Side-chain swaps in an antibody Fv against the head-to-tail stopper

The starting design is an antibody Fv modelled against a protein called the head-to-tail stopper.

Target: MVADYAGEPLYPGDLVNYPSRQGNGVRASDAIVRRTYFVRVEGRKFPMLKVQPTGTDSRSEKPRKTLRAEHVAATHVRLLRSNVTGEQDEGK

Starting design: VH: QVQLVQSGAEVKKPGASVKVSCKASGYTFTDYYINWVRQAPGQGLEWMGEIDLEYDDTYYDEKFQGRVTMTRDTSISTAYMELSRLRSDDTAVYYCARIGLIVYTSIDYWGQGTTVTVSS VL: DIQMTQSPSFLSASVGDRVTITCRASQSIASHLAWYQQKPEKAPKRLIYKASSLASGVPSRFSGSGSGTEFTLTISSLQPEDFATYYCQQGYVAPLTFGQGTKLEIK

Structure prediction before any mutation:
Amino acid sequence: MVADYAGEPLYPGDLVNYPSRQGNGVRASDAIVRRTYFVRVEGRKFPMLKVQPTGTDSRSEKPRKTLRAEHVAATHVRLLRSNVTGEQDEGK
Amino acid sequence: QVQLVQSGAEVKKPGASVKVSCKASGYTFTDYYINWVRQAPGQGLEWMGEIDLEYDDTYYDEKFQGRVTMTRDTSISTAYMELSRLRSDDTAVYYCARIGLIVYTSIDYWGQGTTVTVSS
Amino acid sequence: DIQMTQSPSFLSASVGDRVTITCRASQSIASHLAWYQQKPEKAPKRLIYKASSLASGVPSRFSGSGSGTEFTLTISSLQPEDFATYYCQQGYVAPLTFGQGTKLEIK
Repeated sequence: MVADYAGEPLYPGDLVNYPSRQGNGVRASDAIVRRTYFVRVEGRKFPMLKVQPTGTDSRSEKPRKTLRAEHVAATHVRLLRSNVTGEQDEGK
Repeated sequence: QVQLVQSGAEVKKPGASVKVSCKASGYTFTDYYINWVRQAPGQGLEWMGEIDLEYDDTYYDEKFQGRVTMTRDTSISTAYMELSRLRSDDTAVYYCARIGLIVYTSIDYWGQGTTVTVSS
Repeated sequence: DIQMTQSPSFLSASVGDRVTITCRASQSIASHLAWYQQKPEKAPKRLIYKASSLASGVPSRFSGSGSGTEFTLTISSLQPEDFATYYCQQGYVAPLTFGQGTKLEIK
């Protein structure tokens, strides 16, 4: 199971807040979970996320240069809202 | 109209490498992921890995880690899968596949498949 | 890794029959489940995504249901062109995994 630091299950399509490193600073950034997966370190699995930043973050007066997808530890994020991406259907 | 057109069949000897191409058309190439899935004769589907075509970011199944490389050339809308140190049990049809719904991670379009035969 | 187990592995049925194929995940995948149809010597084709949504161009006789660990593909009135192998696939966590397949033979 992939879960946030509070033990809440995380799924693709969830909105999370994660610490985003931008230059010498860190922002509290909102992002959509695109993938969940594990990495193996010395035989132990650690839960990971690939997240897509939304552009909403803690530094609105200093816009991010890019919204590049990032890989973050699931235990470093907080679930904000489940299943926020249900509006798009690519099977059209 | 979305299409994924793969390179032709390959016959290889054990120990060689194979590189399969997958040319996409009918959509914005970097908006979607490409997955690679193979199917041995008479067997089911086996996921190999995926590539994020915008960022050239890859994730491989552990069983192929160290032998598979997935790349792309965005200027010609083409994805590649290379499998090295081939052995007879790598004989299969190899498919490229577009991920249609990123959050539900399902394949909406498949390439026609590329048969790779590994024999002495 | 999440293991996907289909049942039955083989199924023989007549035109007009209602056919049901089940898929079980080794852990909850919520609704991140797809169904594919594959005919001999052809690439697979998506039938169902997010457990119950019908893919574009797929006949309405196909339907999907379930969530969590148990999922079902139903063909309400079997047609001759439905002779194929059917696969489920979880889209929750990489590596993505497929069921072993269900071969449907039409009597």

All structures and effects on binding described here are computed predictions, with no laboratory measurement behind them. Binder residues are marked HC (heavy chain) or LC (light chain), and unmarked residues are the target's. Numbering runs sequentially along each chain.

At the start, HC Glu50 forms a salt bridge with the target's Arg35, while HC Asp52 and HC Asp57 pair with its Lys50. The third light-chain CDR loop lies along the strand from Thr36 to Phe38, and the third heavy-chain loop reaches Pro12 and the acidic tail around Glu90. Each candidate is built on the best design so far, the incumbent, and compared with it.

1. LC G91Y replaces a glycine that grazes Pro12, and LC V93I enlarges a valine resting on Thr36, Tyr37 and Phe38. Is predicted binding diminished? No, it is enhanced, and this candidate becomes the incumbent. LC Tyr91 hydrogen-bonds to Glu87, LC Ile93 additionally reaches Val2, and in a shifted pose HC Tyr104 meets Pro12 and Arg35. Both larger side chains may fill spare room, though their contributions cannot be separated.

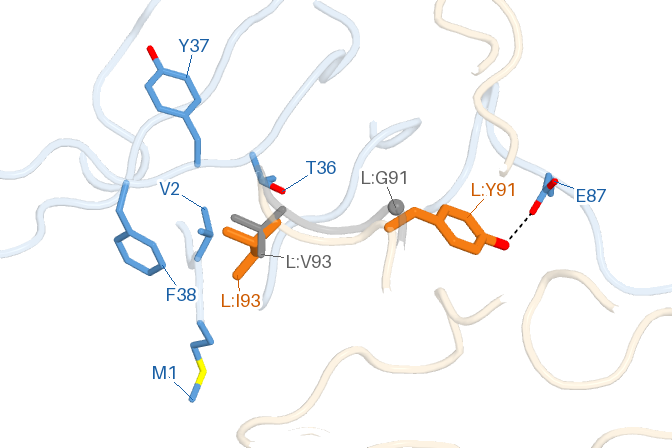
LC V93I and LC G91Y, with old side chains gray, new ones orange, and target residues including Val2, Tyr37 and Glu87 blue. These views use one predicted model apiece and draw its polar contacts as dashes; a bond that most other predictions lack is treated as absent in the text.

2. HC Y59F removes the hydroxyl from a ring lying against Tyr37, and LC I93D puts an acid where isoleucine touches Val2 and Thr36 to Phe38. Does the pair improve predicted affinity? No, it drops sharply. The candidate cannot be placed reliably on the target. A charge in that largely nonpolar patch is a plausible cause, although neither swap is tested alone.

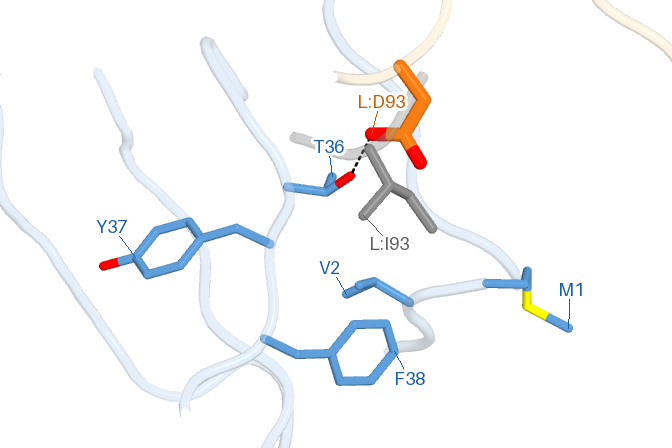
LC I93D beside target Val2, Thr36, Tyr37 and Phe38.

3. HC D57S replaces an aspartate that pairs with Lys50 and hydrogen-bonds to His71, while LC L96R replaces a leucine against Arg35. Do they disrupt the modelled association? Yes, severely. No trustworthy pose emerges, but losing a salt bridge and setting one arginine beside another could each be costly on this basic surface.

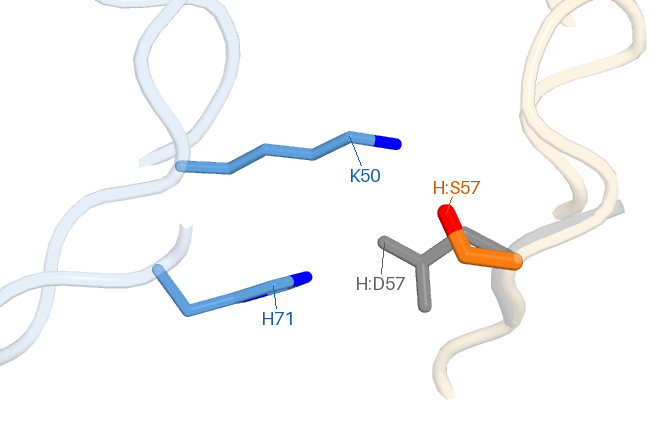
HC D57S near target Lys50 and His71, with the candidate overlaid on the incumbent's pose.

4. HC Y55D exchanges a ring touching Arg68 and Ala69 for an acid, and LC A30G removes a methyl group from beside Tyr11. Should these swaps be avoided? No, they boost predicted binding, and both are carried forward. HC Asp55 forms a salt bridge with the target's Lys50, while LC Gly30 only brushes Tyr11. The added charge pairing is an appealing explanation, but the glycine may contribute too.

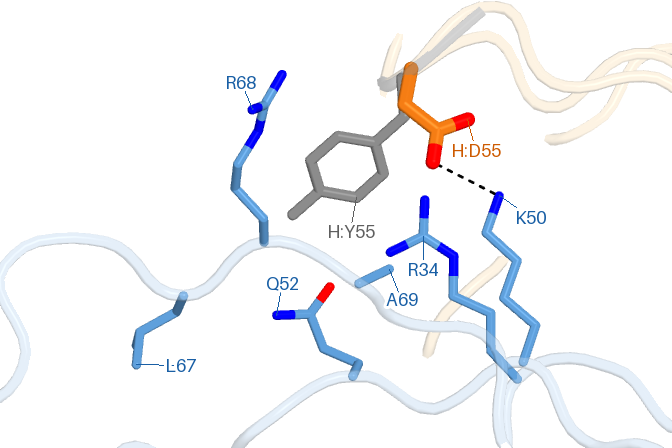
HC Y55D among target Arg34, Lys50, Arg68 and Ala69.

5. LC I29Y enlarges a residue that scarcely reaches Tyr11, and LC L54M alters one with no consistent target contact. True or false: this candidate is predicted to bind less well than the incumbent? True. LC Tyr29 merely skims Met1 and Tyr11, and LC Lys50 loses its hydrogen bond to the Glu87 backbone. The bulky ring may disturb its own loop while gaining little.

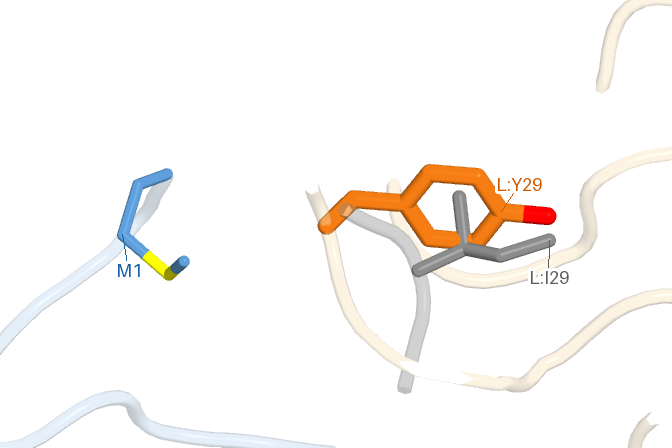
LC I29Y near target Met1.

6. HC Y59E substitutes an acid for the ring that rests on Tyr37. Is it deleterious to computed binding? Yes, strongly. HC Glu59 gives up Tyr37 and only grazes Arg35, while HC Tyr104 loses its hold on that arginine. Even with a positive charge nearby, this position appears to need aromatic packing more than another acid.

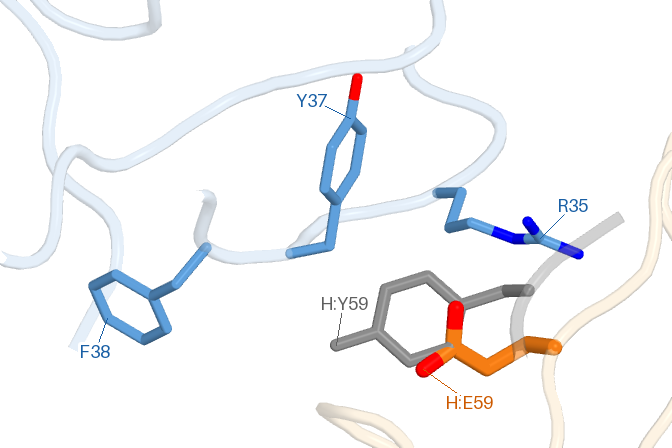
HC Y59E with target Arg35, Tyr37 and Phe38.

7. LC I93L moves the branch point of a side chain that now touches Met1, Val2 and Thr36 to Phe38. Is predicted binding diminished? Yes, it is. LC Leu93 keeps the strand contacts but loses Met1 and Val2. Since the two residues are equal in size and similarly nonpolar, shape probably makes the difference.

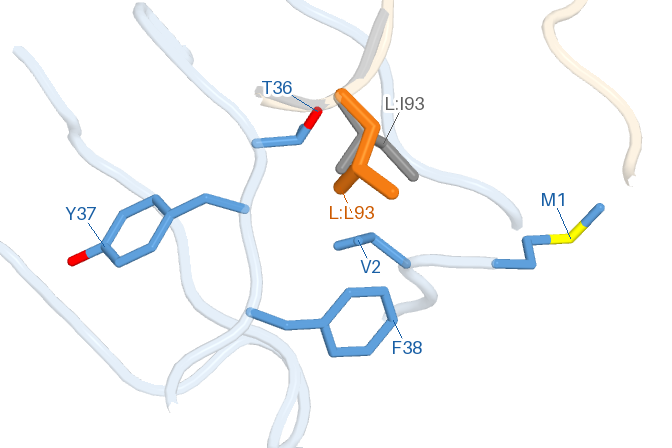
LC I93L with target Met1, Val2 and Thr36 to Phe38.

8. HC D52W replaces an acid bridging Arg34 and Lys50, and HC L101E replaces a leucine lying against Arg34. Is affinity expected to improve? No, it falls steeply. HC Trp52 touches Arg34 but cannot form the salt bridges, HC Glu101 finds no lasting partner, and HC Tyr33 and HC Glu54 lose their bonds to Arg34. The combined loosening around that arginine likely explains the fall.

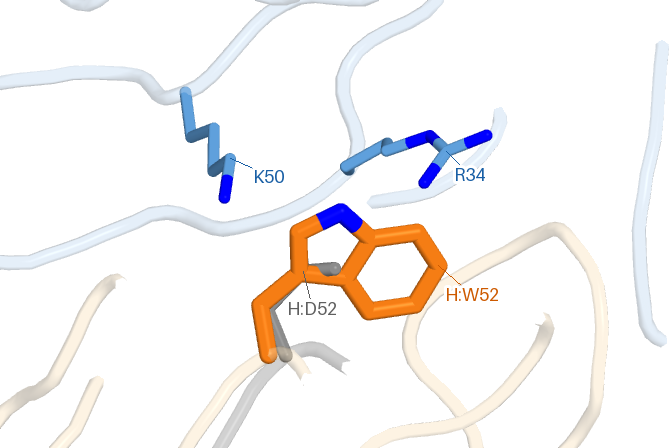
HC D52W beside target Arg34 and Lys50.

9. HC Y104F takes the hydroxyl from a tyrosine that touches Pro12 and hydrogen-bonds to Arg35, and LC G30S adds a side chain just at the edge of Tyr11. Do they disrupt the predicted association? Yes, it weakens. HC Phe104 retains the packing without the hydrogen bond, and LC Ser30 settles against Tyr11. The missing bond may be responsible, though the serine cannot be excluded.

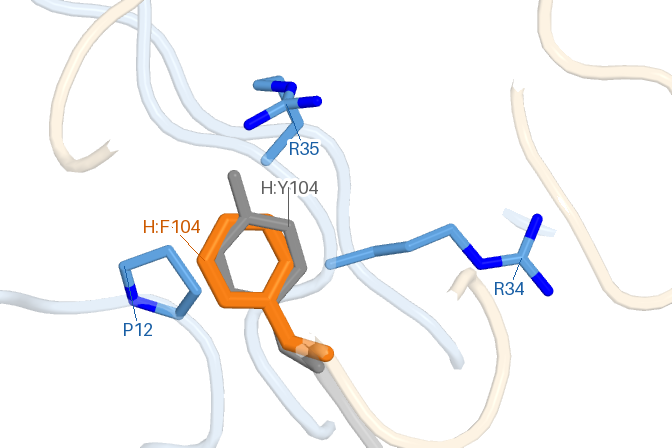
HC Y104F with target Pro12, Arg34 and Arg35.

10. LC S56H changes a residue whose backbone hydrogen-bonds to Asp89. Should it be avoided? Not necessarily, since it is about neutral for predicted binding, and the incumbent stays. LC His56 keeps the bond and also touches the target's Gly91. An interaction made through the backbone presumably depends little on the side chain.

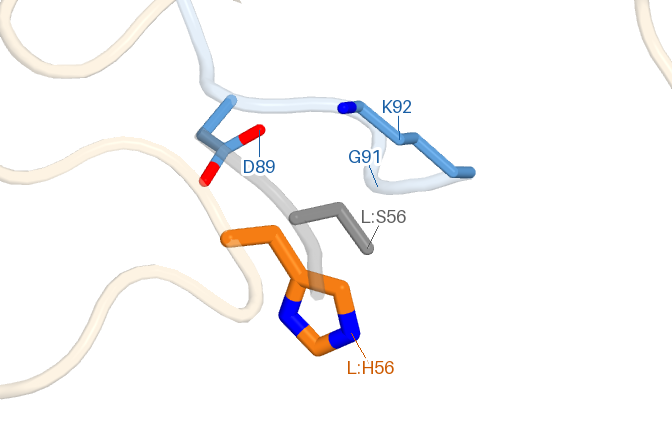
LC S56H near target Asp89, Gly91 and Lys92.

11. HC I99S puts a small polar residue in place of an isoleucine with no regular target contact. True or false: the candidate is expected to bind less well than the incumbent? False, it is predicted to bind better and takes over. HC Ser99 has no regular contact either, but LC Arg46 switches from Asp89 to Glu90, and LC Tyr49 gains hydrogen bonds to the backbones of Gln88 and Glu90. The benefit seems indirect, perhaps through how the loop sits.

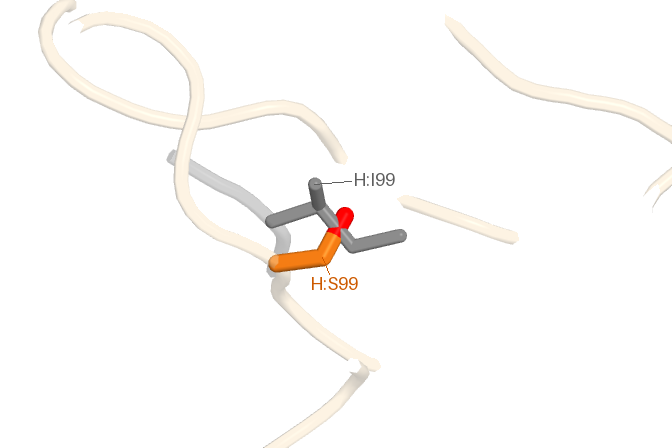
HC I99S, with no target residue near enough to draw.

12. HC S106R introduces a positive charge at a residue whose backbone hydrogen-bonds to Glu87. Is it deleterious to modelled binding? Yes. HC Arg106 forms salt bridges with Glu87 and Glu90, but HC Tyr33 and HC Asp55 lose their bonds to Arg34, and HC Tyr104 leaves Pro12. The gains on the tail apparently fail to repay those losses.

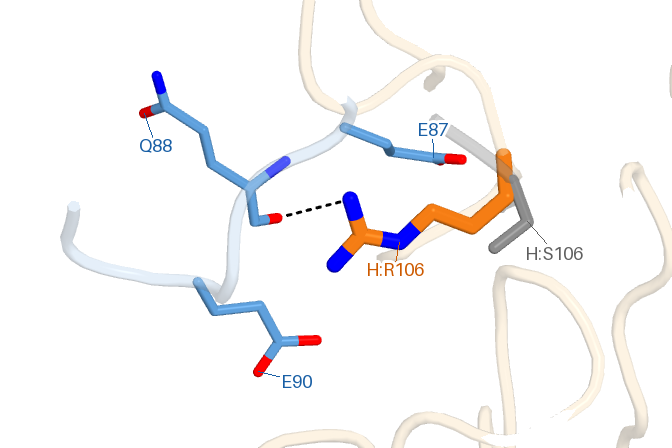
HC S106R with target Glu87, Gln88 and Glu90.

13. HC T105I replaces a threonine against Glu87, and LC G30L replaces the glycine that brushes Tyr11. Is computed binding diminished? Yes, greatly. HC Ile105 touches Pro12 and Glu87, and LC Leu30 meets Tyr11, yet the same two bonds to Arg34 vanish, as does the contact of HC Tyr104 with Pro12. Extra bulk at either site may displace more useful interactions.

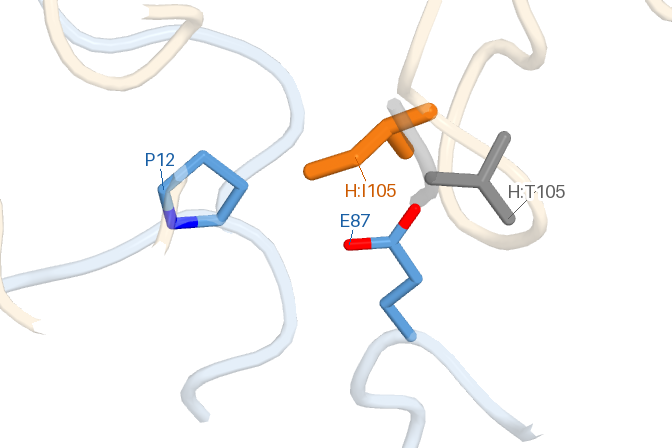
HC T105I with target Pro12 and Glu87.

14. HC T105K gives that same neighbour of Glu87 a positive charge, and LC A94E changes an alanine bonded backbone to backbone with Thr36. Do they improve predicted affinity? No, it drops a long way. LC Glu94 keeps the backbone bond and pairs with Arg35, but HC Lys105 also lies near that arginine, and bonds to Arg34 are again lost. Repulsion, crowding or both may outweigh the new salt bridge.

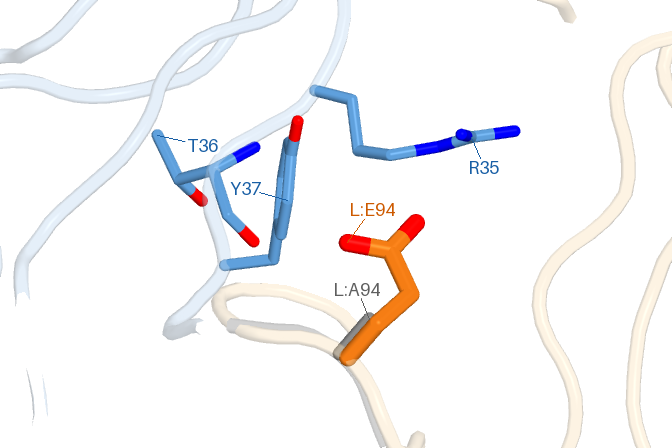
LC A94E beside target Arg35, Thr36 and Tyr37.

15. HC V103P replaces a valine in faint contact with Thr85, Gly86 and Glu87. Does it disrupt the modelled association? Yes, association is weaker. HC Pro103 rests on Thr85 and HC Ile102 gains Gln52, so the contacts do not explain the decline. Proline may restrict the loop's backbone unfavorably.

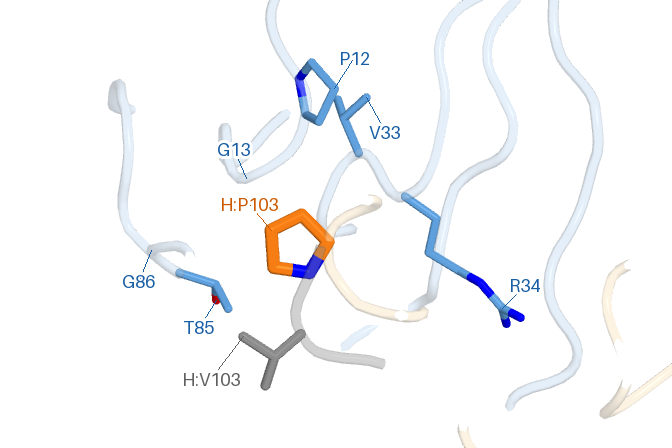
HC V103P near target Pro12, Arg34 and Thr85, with the incumbent overlaid on the candidate's pose.

16. LC Y49Q replaces a tyrosine that lies along Glu87 to Glu90 and hydrogen-bonds to that stretch, while LC L96K replaces the leucine against Arg35. Should this pair be avoided? Yes, predicted binding drops heavily. The pose moves, LC Gln49 hydrogen-bonds to Glu90, and LC Lys96 has no stable target contact. As with LC L96R, a positive charge near Arg35 is a suspect, though never tested alone.

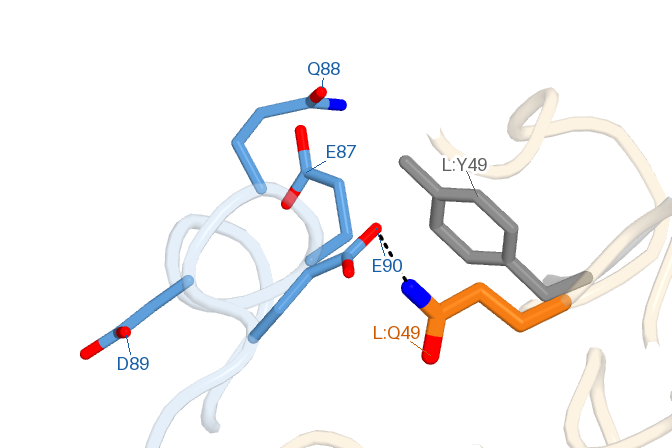
LC Y49Q beside target Glu87 to Glu90.

17. HC D52Y replaces the acid bridging Arg34 and Lys50, and LC Y49G removes the ring lying along the tail. True or false: predicted binding falls short of the incumbent's? False, it is about the same, and the incumbent stays. HC Tyr52 lies against Arg35 and Lys50, while LC Gly49 hardly reaches Glu87. New hydrogen bonds to Arg34 from the backbones of HC Leu101 and HC Ile102 may offset the losses, so neither original side chain looks indispensable.

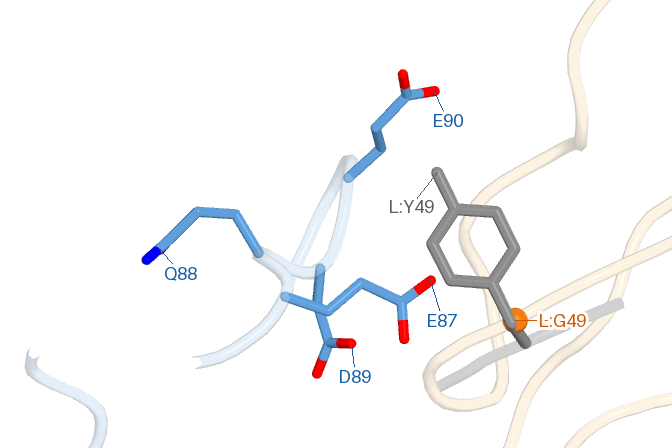
LC Y49G beside target Glu87 to Glu90.

The best design overall is candidate 11, which carries HC Y55D, HC I99S, LC A30G, LC G91Y and LC V93I. It is predicted to bind far better than the start, with a confidently modelled interface.

Final design: VH: QVQLVQSGAEVKKPGASVKVSCKASGYTFTDYYINWVRQAPGQGLEWMGEIDLEDDDTYYDEKFQGRVTMTRDTSISTAYMELSRLRSDDTAVYYCARSGLIVYTSIDYWGQGTTVTVSS VL: DIQMTQSPSFLSASVGDRVTITCRASQSIGSHLAWYQQKPEKAPKRLIYKASSLASGVPSRFSGSGSGTEFTLTISSLQPEDFATYYCQQYYIAPLTFGQGTKLEIK

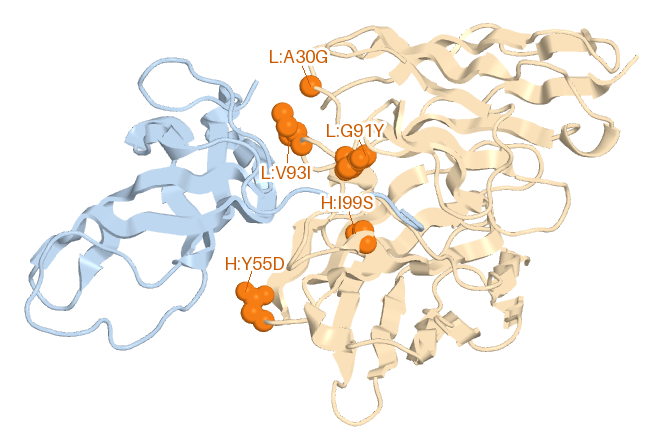
The whole final complex, with the target pale blue, the binder pale orange and side chains that differ from the start as orange spheres.

Against this target, the predictions favor an acidic heavy-chain patch facing Arg34, Arg35 and Lys50, supplied by HC Glu50, HC Asp52, HC Glu54, HC Asp55 and HC Asp57. Around it they favor well-fitted packing. The clearest cases, each tested by a single swap, are the ring of HC Tyr59 on Tyr37 and the branched LC Ile93 between Val2 and the strand. Paired swaps give more tentative support to HC Tyr104 and LC Leu96 at Arg35, LC Tyr91 and HC Thr105 at Glu87, and LC Gly30 near Tyr11. LC Tyr92 contacts the target broadly but is never varied.

Away from direct contact, the small HC Ser99 is preferred to isoleucine. Contacts with the acidic tail seem more negotiable, since LC S56H is tolerated, as is LC Y49G together with HC D52Y. The predictions disfavor an acid in place of HC Tyr59, proline in place of HC Val103 and arginine in place of HC Ser106. Less certainly, they disfavor an acid in place of LC Ile93 and positive charges beside Arg35. Added contacts tend not to pay when they leave Arg34 and Arg35 less well held.